Interviewer: The target is an ABM domain-containing protein from Gammaproteobacteria, with this sequence: MKFGMQAILTAVPNEGNALAKIMLEAASIVAPVKGCERYIVQQSLTDDTKILITEVWASQEDHQASLSNEQVQALIARAKPIIATMEYHPAQFLGGYGC

The starting minibinder is: MSADERRFVRALREALANGKNKFQLWMLVMQHKGLYLKAVERTGSERRHEGFGRLVAAYEKLLDLAIDEKVPFEDVARAIREDLVRAFAASV

Predicted structure:
């Protein structure tokens, strides 16, 4: 079963653009990681501290294993000081247009 | 203990039992920090969620030390595990 993730990362005040840049780097790093099929970064137009991440992975296990990747860990360490909160909505990926 | 606090305690105990690393644990804590802040906003009361807020703040700080390599992760994980024994017992 393909694994979907809808995440909202909220930056500390005035750091939304910086977080968006780091998350675009994250997309490049996870693209070759086993099981990663989509990693899409969007910034909210109504609150620019909210960075919206849409992910699709071949399995939930592949998504979890990515957190042991050293480049992913380095990005997390860089992003950590400017992340205020996370919101996490795991899902079964059902498909749709553009996928 | 509130329902949100019980879910946090359970999720964190399970993550530790499953050998999750410091980054996975940190992400879990930050997710529940978001839930804590939403709960406070919804009720207008920090006091009502004081137990939940204290756990989130304490564990964020401990995992911060582990990720920044100021304290070995094994020591942080042990401290959290021991503290969760008390919190879990209180939730039963």
């Amino acid at each position: 079963m393909k694994f979907g993730m809808q995440a909202i990362l909220t930056a500390v005040p005035n750091e939304g653009n910086a977080l968006a840049k780091i998350m675009l780097e994250a997309a490049s790093i996870v693209a070759p990681v086993k099981g990663c099929e989509r990693y899409i970064v969007q910034q909210s137009l109504t609150d620019d501290t909210k960075i919206l991440i849409t992910e699709v992975w071949a399995s939930q296990e592949d998504h979890q294993a990515s957190l042991s990747n050293e480049q992913v860990q380095a990005l997390i360490a860089r992003a950590k000081p400017i992340i205020a909160t996370m919101e996490y909505h795991p899902a079964q990926f059902l498909g749709g247009y553009g996928c | 203990m509130s329902a949100d606090e019980r879910r946090f305690v359970r999720a964190l105990r399970e993550a530790l039992a499953n050998g999750k690393n410091k980054f996975q644990l940190w992400m879990l804590v930050m997710q529940h920090k978001g839930l804590y802040l939403k709960a406070v906003e919804r009720t207008g009361s920090e006091r009502r969620h004081e137990g939940f807020g204290r756990l989130v703040a304490a564990y964020e700080k401990l995992l911060d030390l582990a990720i920044d390599e100021k304290v070995p992760f094994e020591d942080v994980a042990r401290a959290i595990r021991e503290d969760l024994v008390r919190a879990f017992a209180a939730s039963v």

Designer: Every structure and binding outcome here is a computed prediction, not a measurement.

Interviewer: What is the verdict on the binder mutation E69->G?

Designer: Detrimental, by the prediction, so the starting design remains our reference, the best design so far. The mutant has no reliable placement on the target. Binder E69 sits in a loop without lasting target contact, so contacts don't explain the loss.

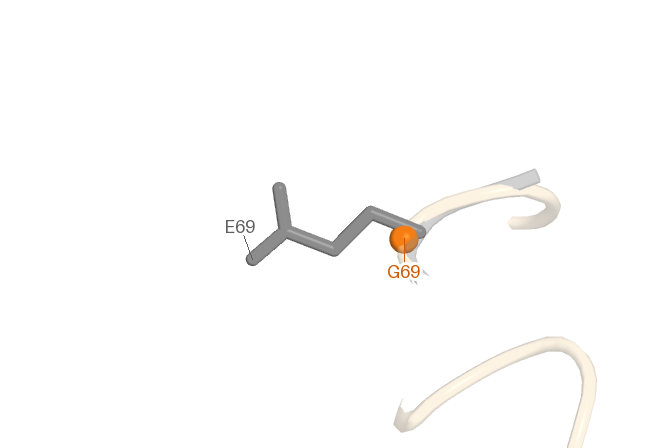
Binder mutation E69->G, with the old side chain gray and the new residue orange; target residues, blue in close-ups, are too distant to appear here. In every panel, a dashed line is a polar contact in that particular model; a bond that most other predictions lack is treated as absent in the text.

Interviewer: Would dropping M27->F from the panel mean missing a better binder?

Designer: No, predicted binding declines. Binder M27, in helix 2, rests against target L67 and M86, and with phenylalanine no convincing complex forms. A rigid ring may fit poorly where a flexible methionine can adapt.

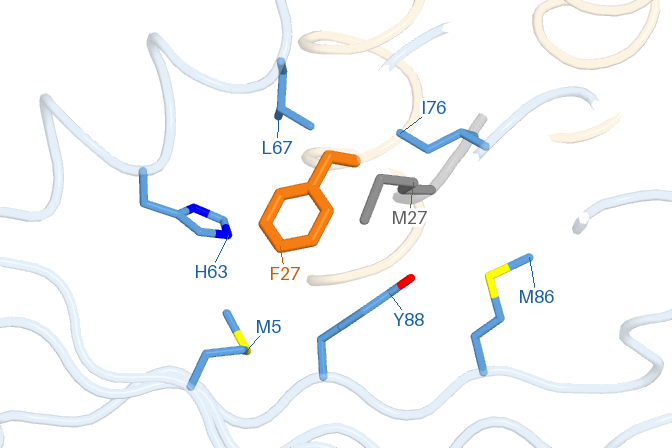
M27->F beside target M5, H63, L67, I76, M86 and Y88.

Interviewer: Is Q31->V likely to gain or lose affinity?

Designer: Likely neither; predicted affinity holds, and the reference stays. Binder Q31, in helix 2, lies against target Y88. Valine keeps that contact and adds target M86, but binder Q24 loses its hydrogen bond to the backbone of target Q64. The gain and loss may cancel.

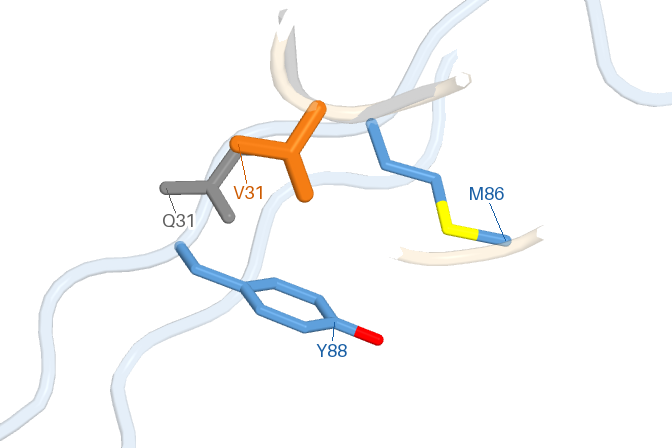
Q31->V beside target M86 and Y88.

Interviewer: Your verdict on N21->R/I67->V?

Designer: Computed to be detrimental, with no dependable binding mode. In the reference, binder loop residue N21 hydrogen-bonds to target S68 and the backbone of target L67, while binder I67 in helix 3 meets target A77 and K80. Arginine may be too long or valine too short; their effects can't be separated.

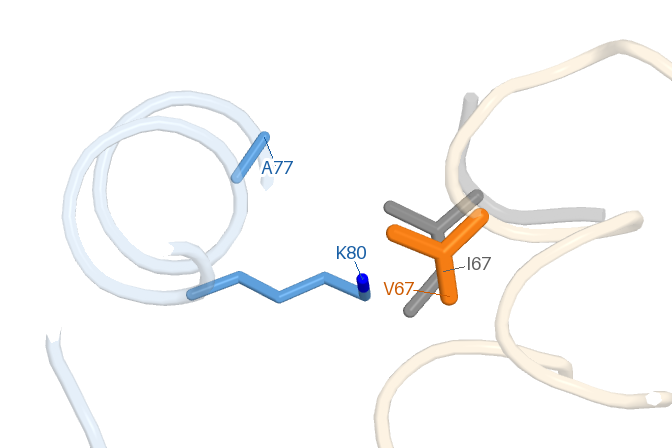
I67->V beside target A77 and K80.

Interviewer: If I skip F23->Y/M30->I, do I miss a better binder?

Designer: No, modelled binding weakens. In binder helix 2, F23 lies against target Q73 and I76, and M30 against target M86. The mutant can't be placed with confidence. Tyrosine adds a polar hydroxyl and isoleucine branches near the backbone, and either could disturb close packing.

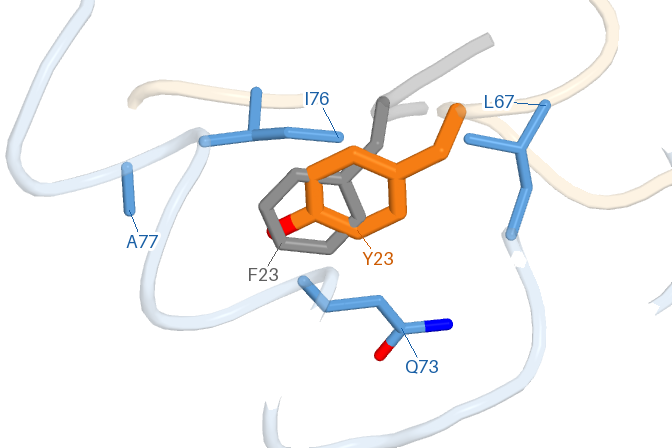
F23->Y beside target L67, Q73, I76 and A77.

Interviewer: Assess whether Q24->A/W26->R gains or loses affinity.

Designer: It is predicted to lose affinity, and its docking is uncertain. Both positions are in binder helix 2. Q24 hydrogen-bonds to target Q64 and touches target L67, while W26 covers target I76, K80 and M86. Alanine removes the hydrogen-bonding amide, and arginine brings positive charge toward a lysine and hydrophobic side chains. Either could be costly.

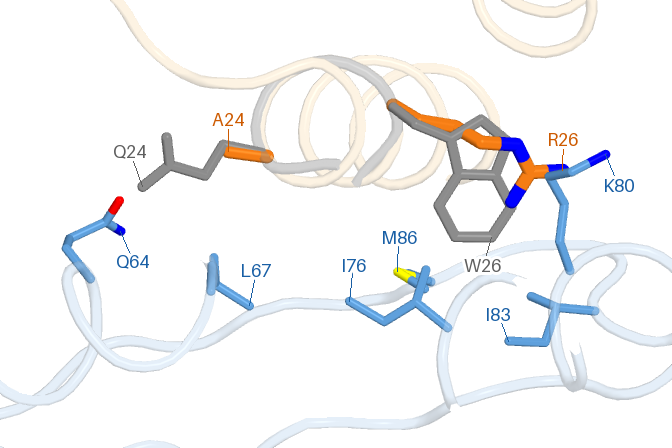
Q24->A/W26->R laid onto the reference pose, with target Q64, L67, I76, K80, I83 and M86.

Interviewer: And the verdict on N21->H/M27->Q?

Designer: Detrimental in the prediction, with no clear bound arrangement. Histidine may not reproduce binder N21's hydrogen bonds to target L67 and S68. Glutamine is about as long as methionine but polar, which plausibly suits target L67 and M86 less well.

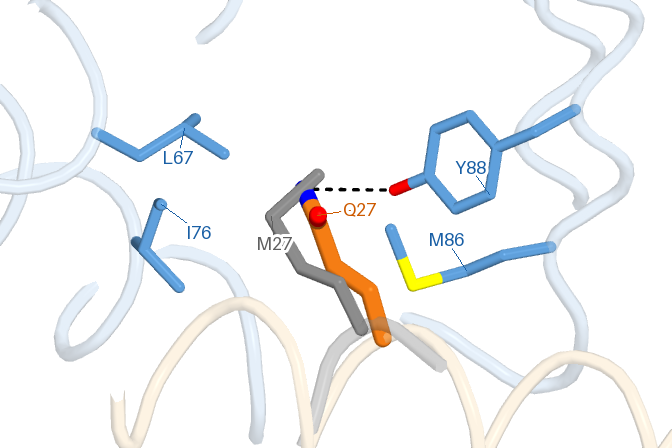
M27->Q beside target L67, I76, M86 and Y88.

Interviewer: Would leaving out N21->Q/L37->M cost me a better binder?

Designer: No, binding is expected to decline, and the complex is poorly defined. Glutamine keeps binder N21's amide but extends it by a carbon, perhaps overshooting its partners. Binder L37, in helix 2, only grazes target T85, though its replacement could also contribute.

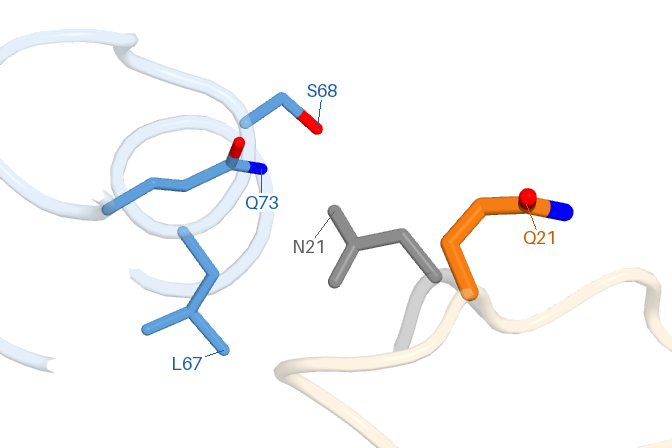
N21->Q beside target L67, S68 and Q73.

Interviewer: Which way is affinity likely to go with M27->L/D64->E?

Designer: Down, by the prediction, which finds no trustworthy pose. Binder D64, in helix 3, lies against target K80 and forms a salt bridge with it. Glutamate keeps the charge but lengthens the reach, while leucine presents a branched shape to target L67 and M86. Shape may matter even when chemical character is conserved.

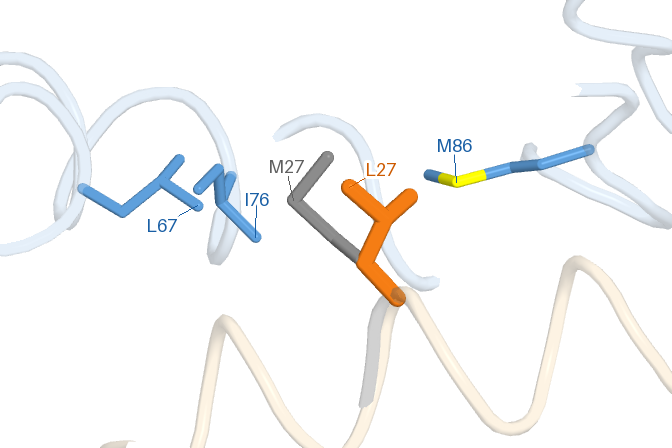
M27->L laid onto the reference pose, with target L67, I76 and M86.

Interviewer: What is your call on Q24->E/M27->F?

Designer: Predicted to be detrimental, without a settled placement. Glutamate can't donate a hydrogen bond to the backbone of target Q64 as glutamine can. However, M27->F is already unfavorable alone, so this shows only that Q24->E doesn't rescue it.

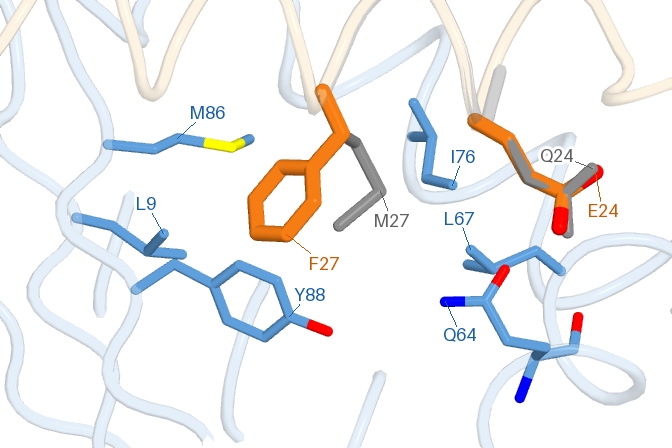
Q24->E/M27->F laid onto the reference pose, with target L9, Q64, L67, I76, M86 and Y88.

Interviewer: Suppose I drop F23->Y/D64->Q. Am I missing a better binder?

Designer: No, computed binding falls and the docking is unreliable. Glutamine removes the charge that pairs with target K80, and tyrosine adds a hydroxyl near target Q73 and I76. Both mutants containing F23->Y fare worse, which casts suspicion on it without isolating it.

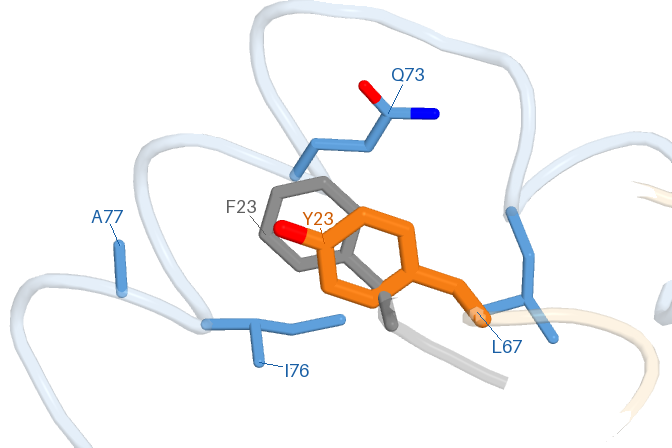
F23->Y beside target L67, Q73, I76 and A77.

Interviewer: Is F8->A likely to gain or lose affinity?

Designer: It is predicted to gain a great deal, and becomes the reference. Neither residue at this position in binder helix 1 keeps contact with the target. Elsewhere, binder K33 loses its hydrogen bond to the backbone of target A84, and binder D68 its salt bridge to target K80. Contacts don't explain the gain; removing a bulky ring may change how the binder's helices settle together.

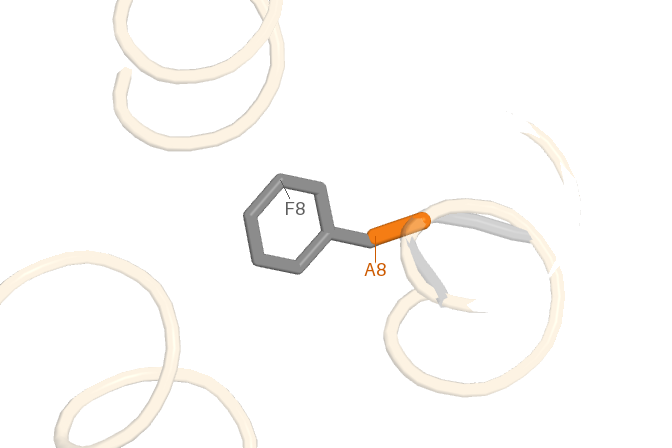
F8->A, with the old binder laid onto the new pose and no target residue close enough to draw.

Interviewer: What is the verdict on adding F52->W/E69->G?

Designer: Strongly beneficial in the prediction, so both join F8->A in the reference. Binder positions 52, in helix 3, and 69, in a loop, make no sustained target contact before or after, yet the pose shifts. Against the previous reference, binder W26 gains contact with target I83, binder M27 with target M86, and binder N21 a hydrogen bond to the backbone of target L67. The bonds from N21 to target S68 and from binder Q24 to the backbone of target Q64 disappear.

The larger ring or more flexible loop may reposition the binding face. E69->G alone is unfavorable in the starting design, but the background now differs, so tryptophan can't take sole credit.

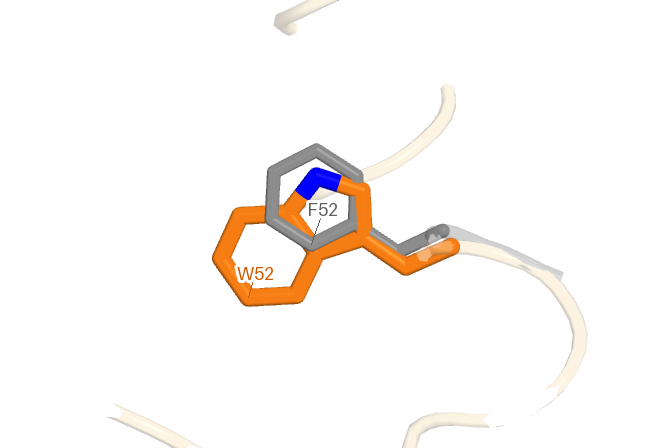
F52->W, with the old binder laid onto the new pose and no target residue close enough to draw.

Interviewer: Would I miss a better binder by dropping F23->T/Q24->S?

Designer: No, predicted binding falls sharply. Binder T23 keeps phenylalanine's contact with target I76 but loses target Q73. Binder S24 hydrogen-bonds to target Q64 but gives up glutamine's contact with target L67. The new bond apparently can't compensate for the surface these smaller side chains leave uncovered.

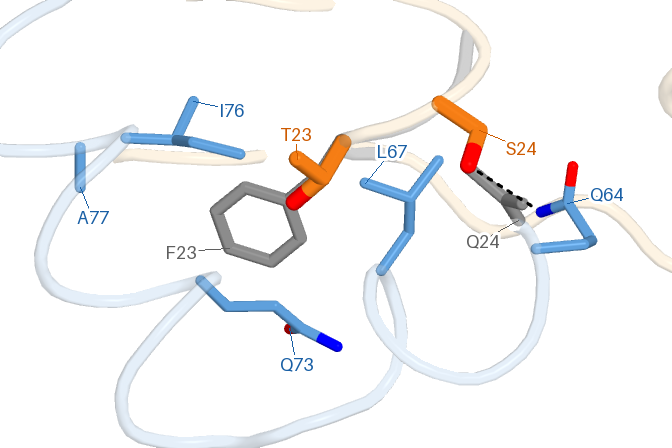
F23->T/Q24->S beside target Q64, L67, Q73, I76 and A77.

Interviewer: Assess F88->L for a gain or loss of affinity.

Designer: A large loss is expected, with no credible bound pose. Binder F88, in helix 5, has no persistent target contact, so the interface offers no direct explanation. Its ring may support the binder's fold in a way leucine can't.

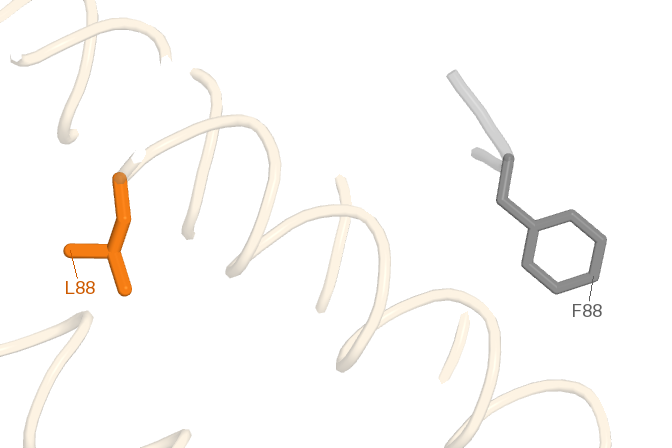
F88->L laid onto the reference pose, with no target residue close enough to draw.

Interviewer: Your verdict on L28->I/L84->N/R86->E?

Designer: Beneficial as modelled, and all three enter the reference. Binder position 28 is in helix 2, and 84 and 86 are in helix 5. None steadily touches the target before or after, so contacts don't account for the gain. Altered internal packing or surface charge might, but no single mutation can be credited.

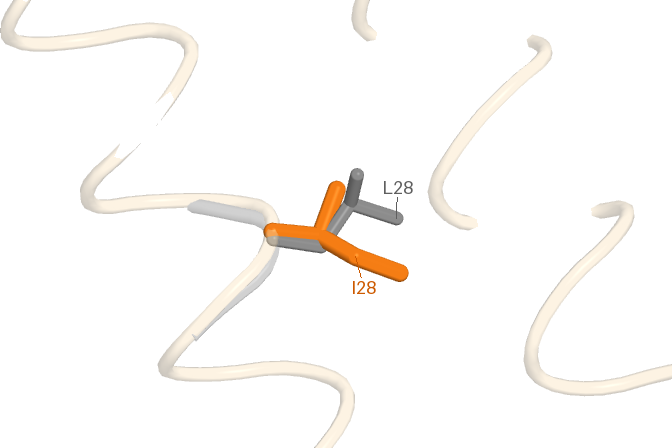
L28->I, with no target residue close enough to draw.

Interviewer: If M30->W/Q31->M/I67->Q leaves the panel, does a better binder go with it?

Designer: No, computed binding is far weaker, and the placement becomes uncertain. In the reference, binder M30 lies along target I83, A84, T85 and M86, with a backbone-to-backbone hydrogen bond to that M86. Tryptophan may be too bulky for so close an approach. Methionine also replaces an amide against target Y88, and glutamine puts a polar group against target A77 and K80, so the blame may be shared.

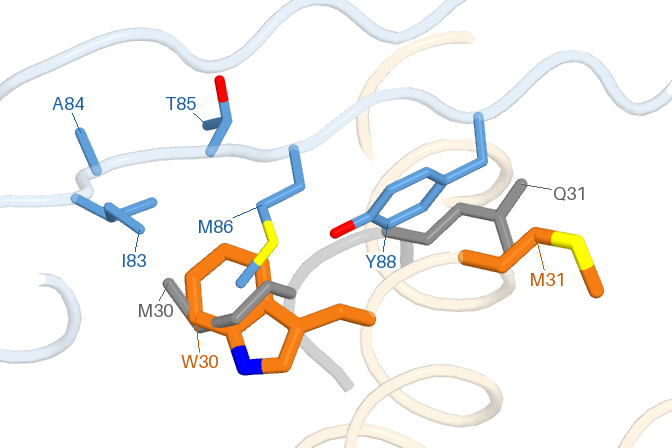
M30->W/Q31->M beside target I83, A84, T85, M86 and Y88.

Interviewer: Should Q31->S/K33->R gain or lose affinity?

Designer: It is predicted to lose affinity. Binder S31 still touches target Y88. Binder K33, also in helix 2, bonds to the backbone of target A84 again in this reference and leans on target T85. Arginine keeps the bond but loses the T85 contact. That loss, or serine's smaller surface, may be responsible.

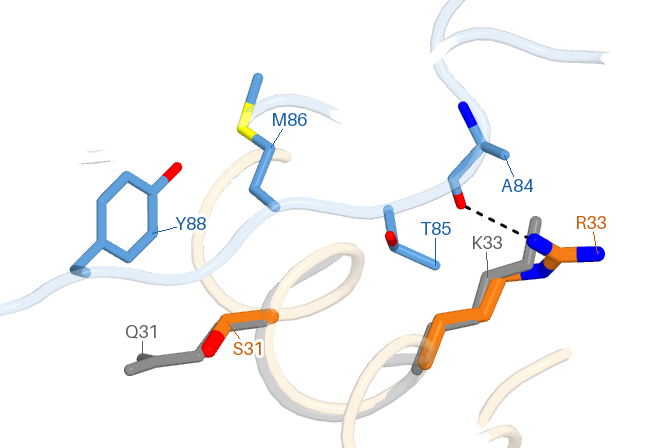
Q31->S/K33->R beside target A84, T85, M86 and Y88.

Interviewer: What is the verdict on Q24->E/K38->R?

Designer: Strongly detrimental, by the prediction. In binder helix 2, E24 still meets target L67, and R38 preserves lysine's salt bridge with target E87, so the contacts don't explain it. Placing a charge against a hydrophobic leucine is one possible cost.

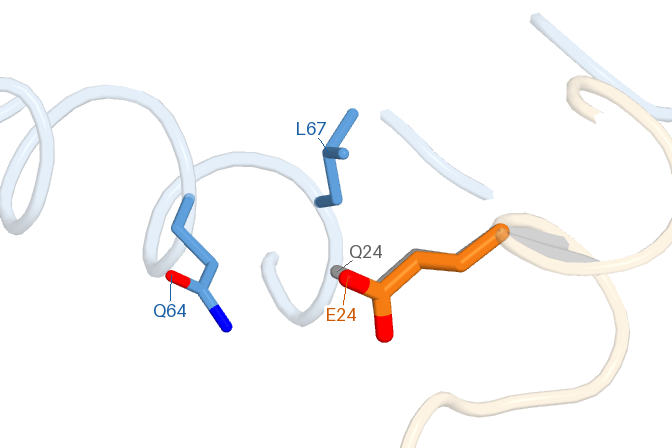
Q24->E beside target Q64 and L67.

Interviewer: Which design comes out best overall?

Designer: The one carrying F8->A/L28->I/F52->W/E69->G/L84->N/R86->E. It is predicted to bind far better than the start, with a confidently modelled interface. Its sequence is: MSADERRAVRALREALANGKNKFQLWMIVMQHKGLYLKAVERTGSERRHEGWGRLVAAYEKLLDLAIDGKVPFEDVARAIREDNVEAFAASV

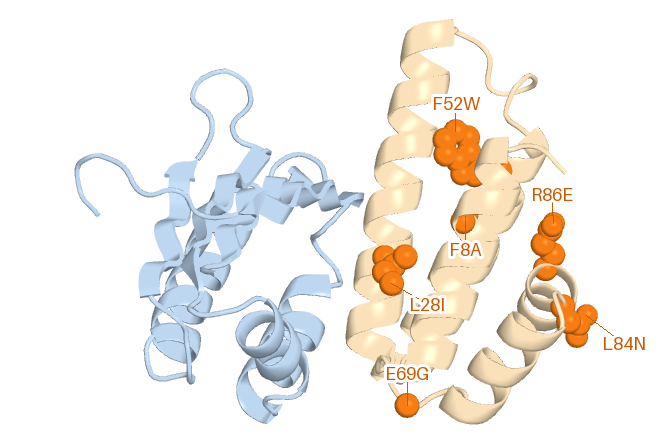
The final complex, with the target pale blue, the binder pale orange and side chains that differ from the start as orange spheres.

Interviewer: What does this target want from a binder?

Designer: The predictions favor a hydrophobic face on binder helix 2. It offers aromatic F23 to target Q73 and I76, and W26 to target I76, K80, I83 and M86. Flexible methionines complete it, with binder M27 against target L67, M86 and Y88, and binder M30 along target I83 through M86.

Around that face, they favor neutral amides: binder N21 bonding to the backbone of target L67, binder Q24 against that leucine, and binder Q31 against target Y88, where valine is tolerated in the starting design. Binder lysines K33 and K38 engage the target's A84 backbone and E87 respectively. From binder helix 3, acidic D64 and D68 pair with target K80, while hydrophobic I67 covers target A77 and K80.

They disfavor phenylalanine at binder position 27 and leucine in place of binder F88. Combinations that resize or change the polarity of interface residues also fare worse, even conservative ones, though individual blame is mostly unresolved. Every predicted gain comes from positions without steady target contact, which favors keeping the contact residues and exploring the scaffold that presents them.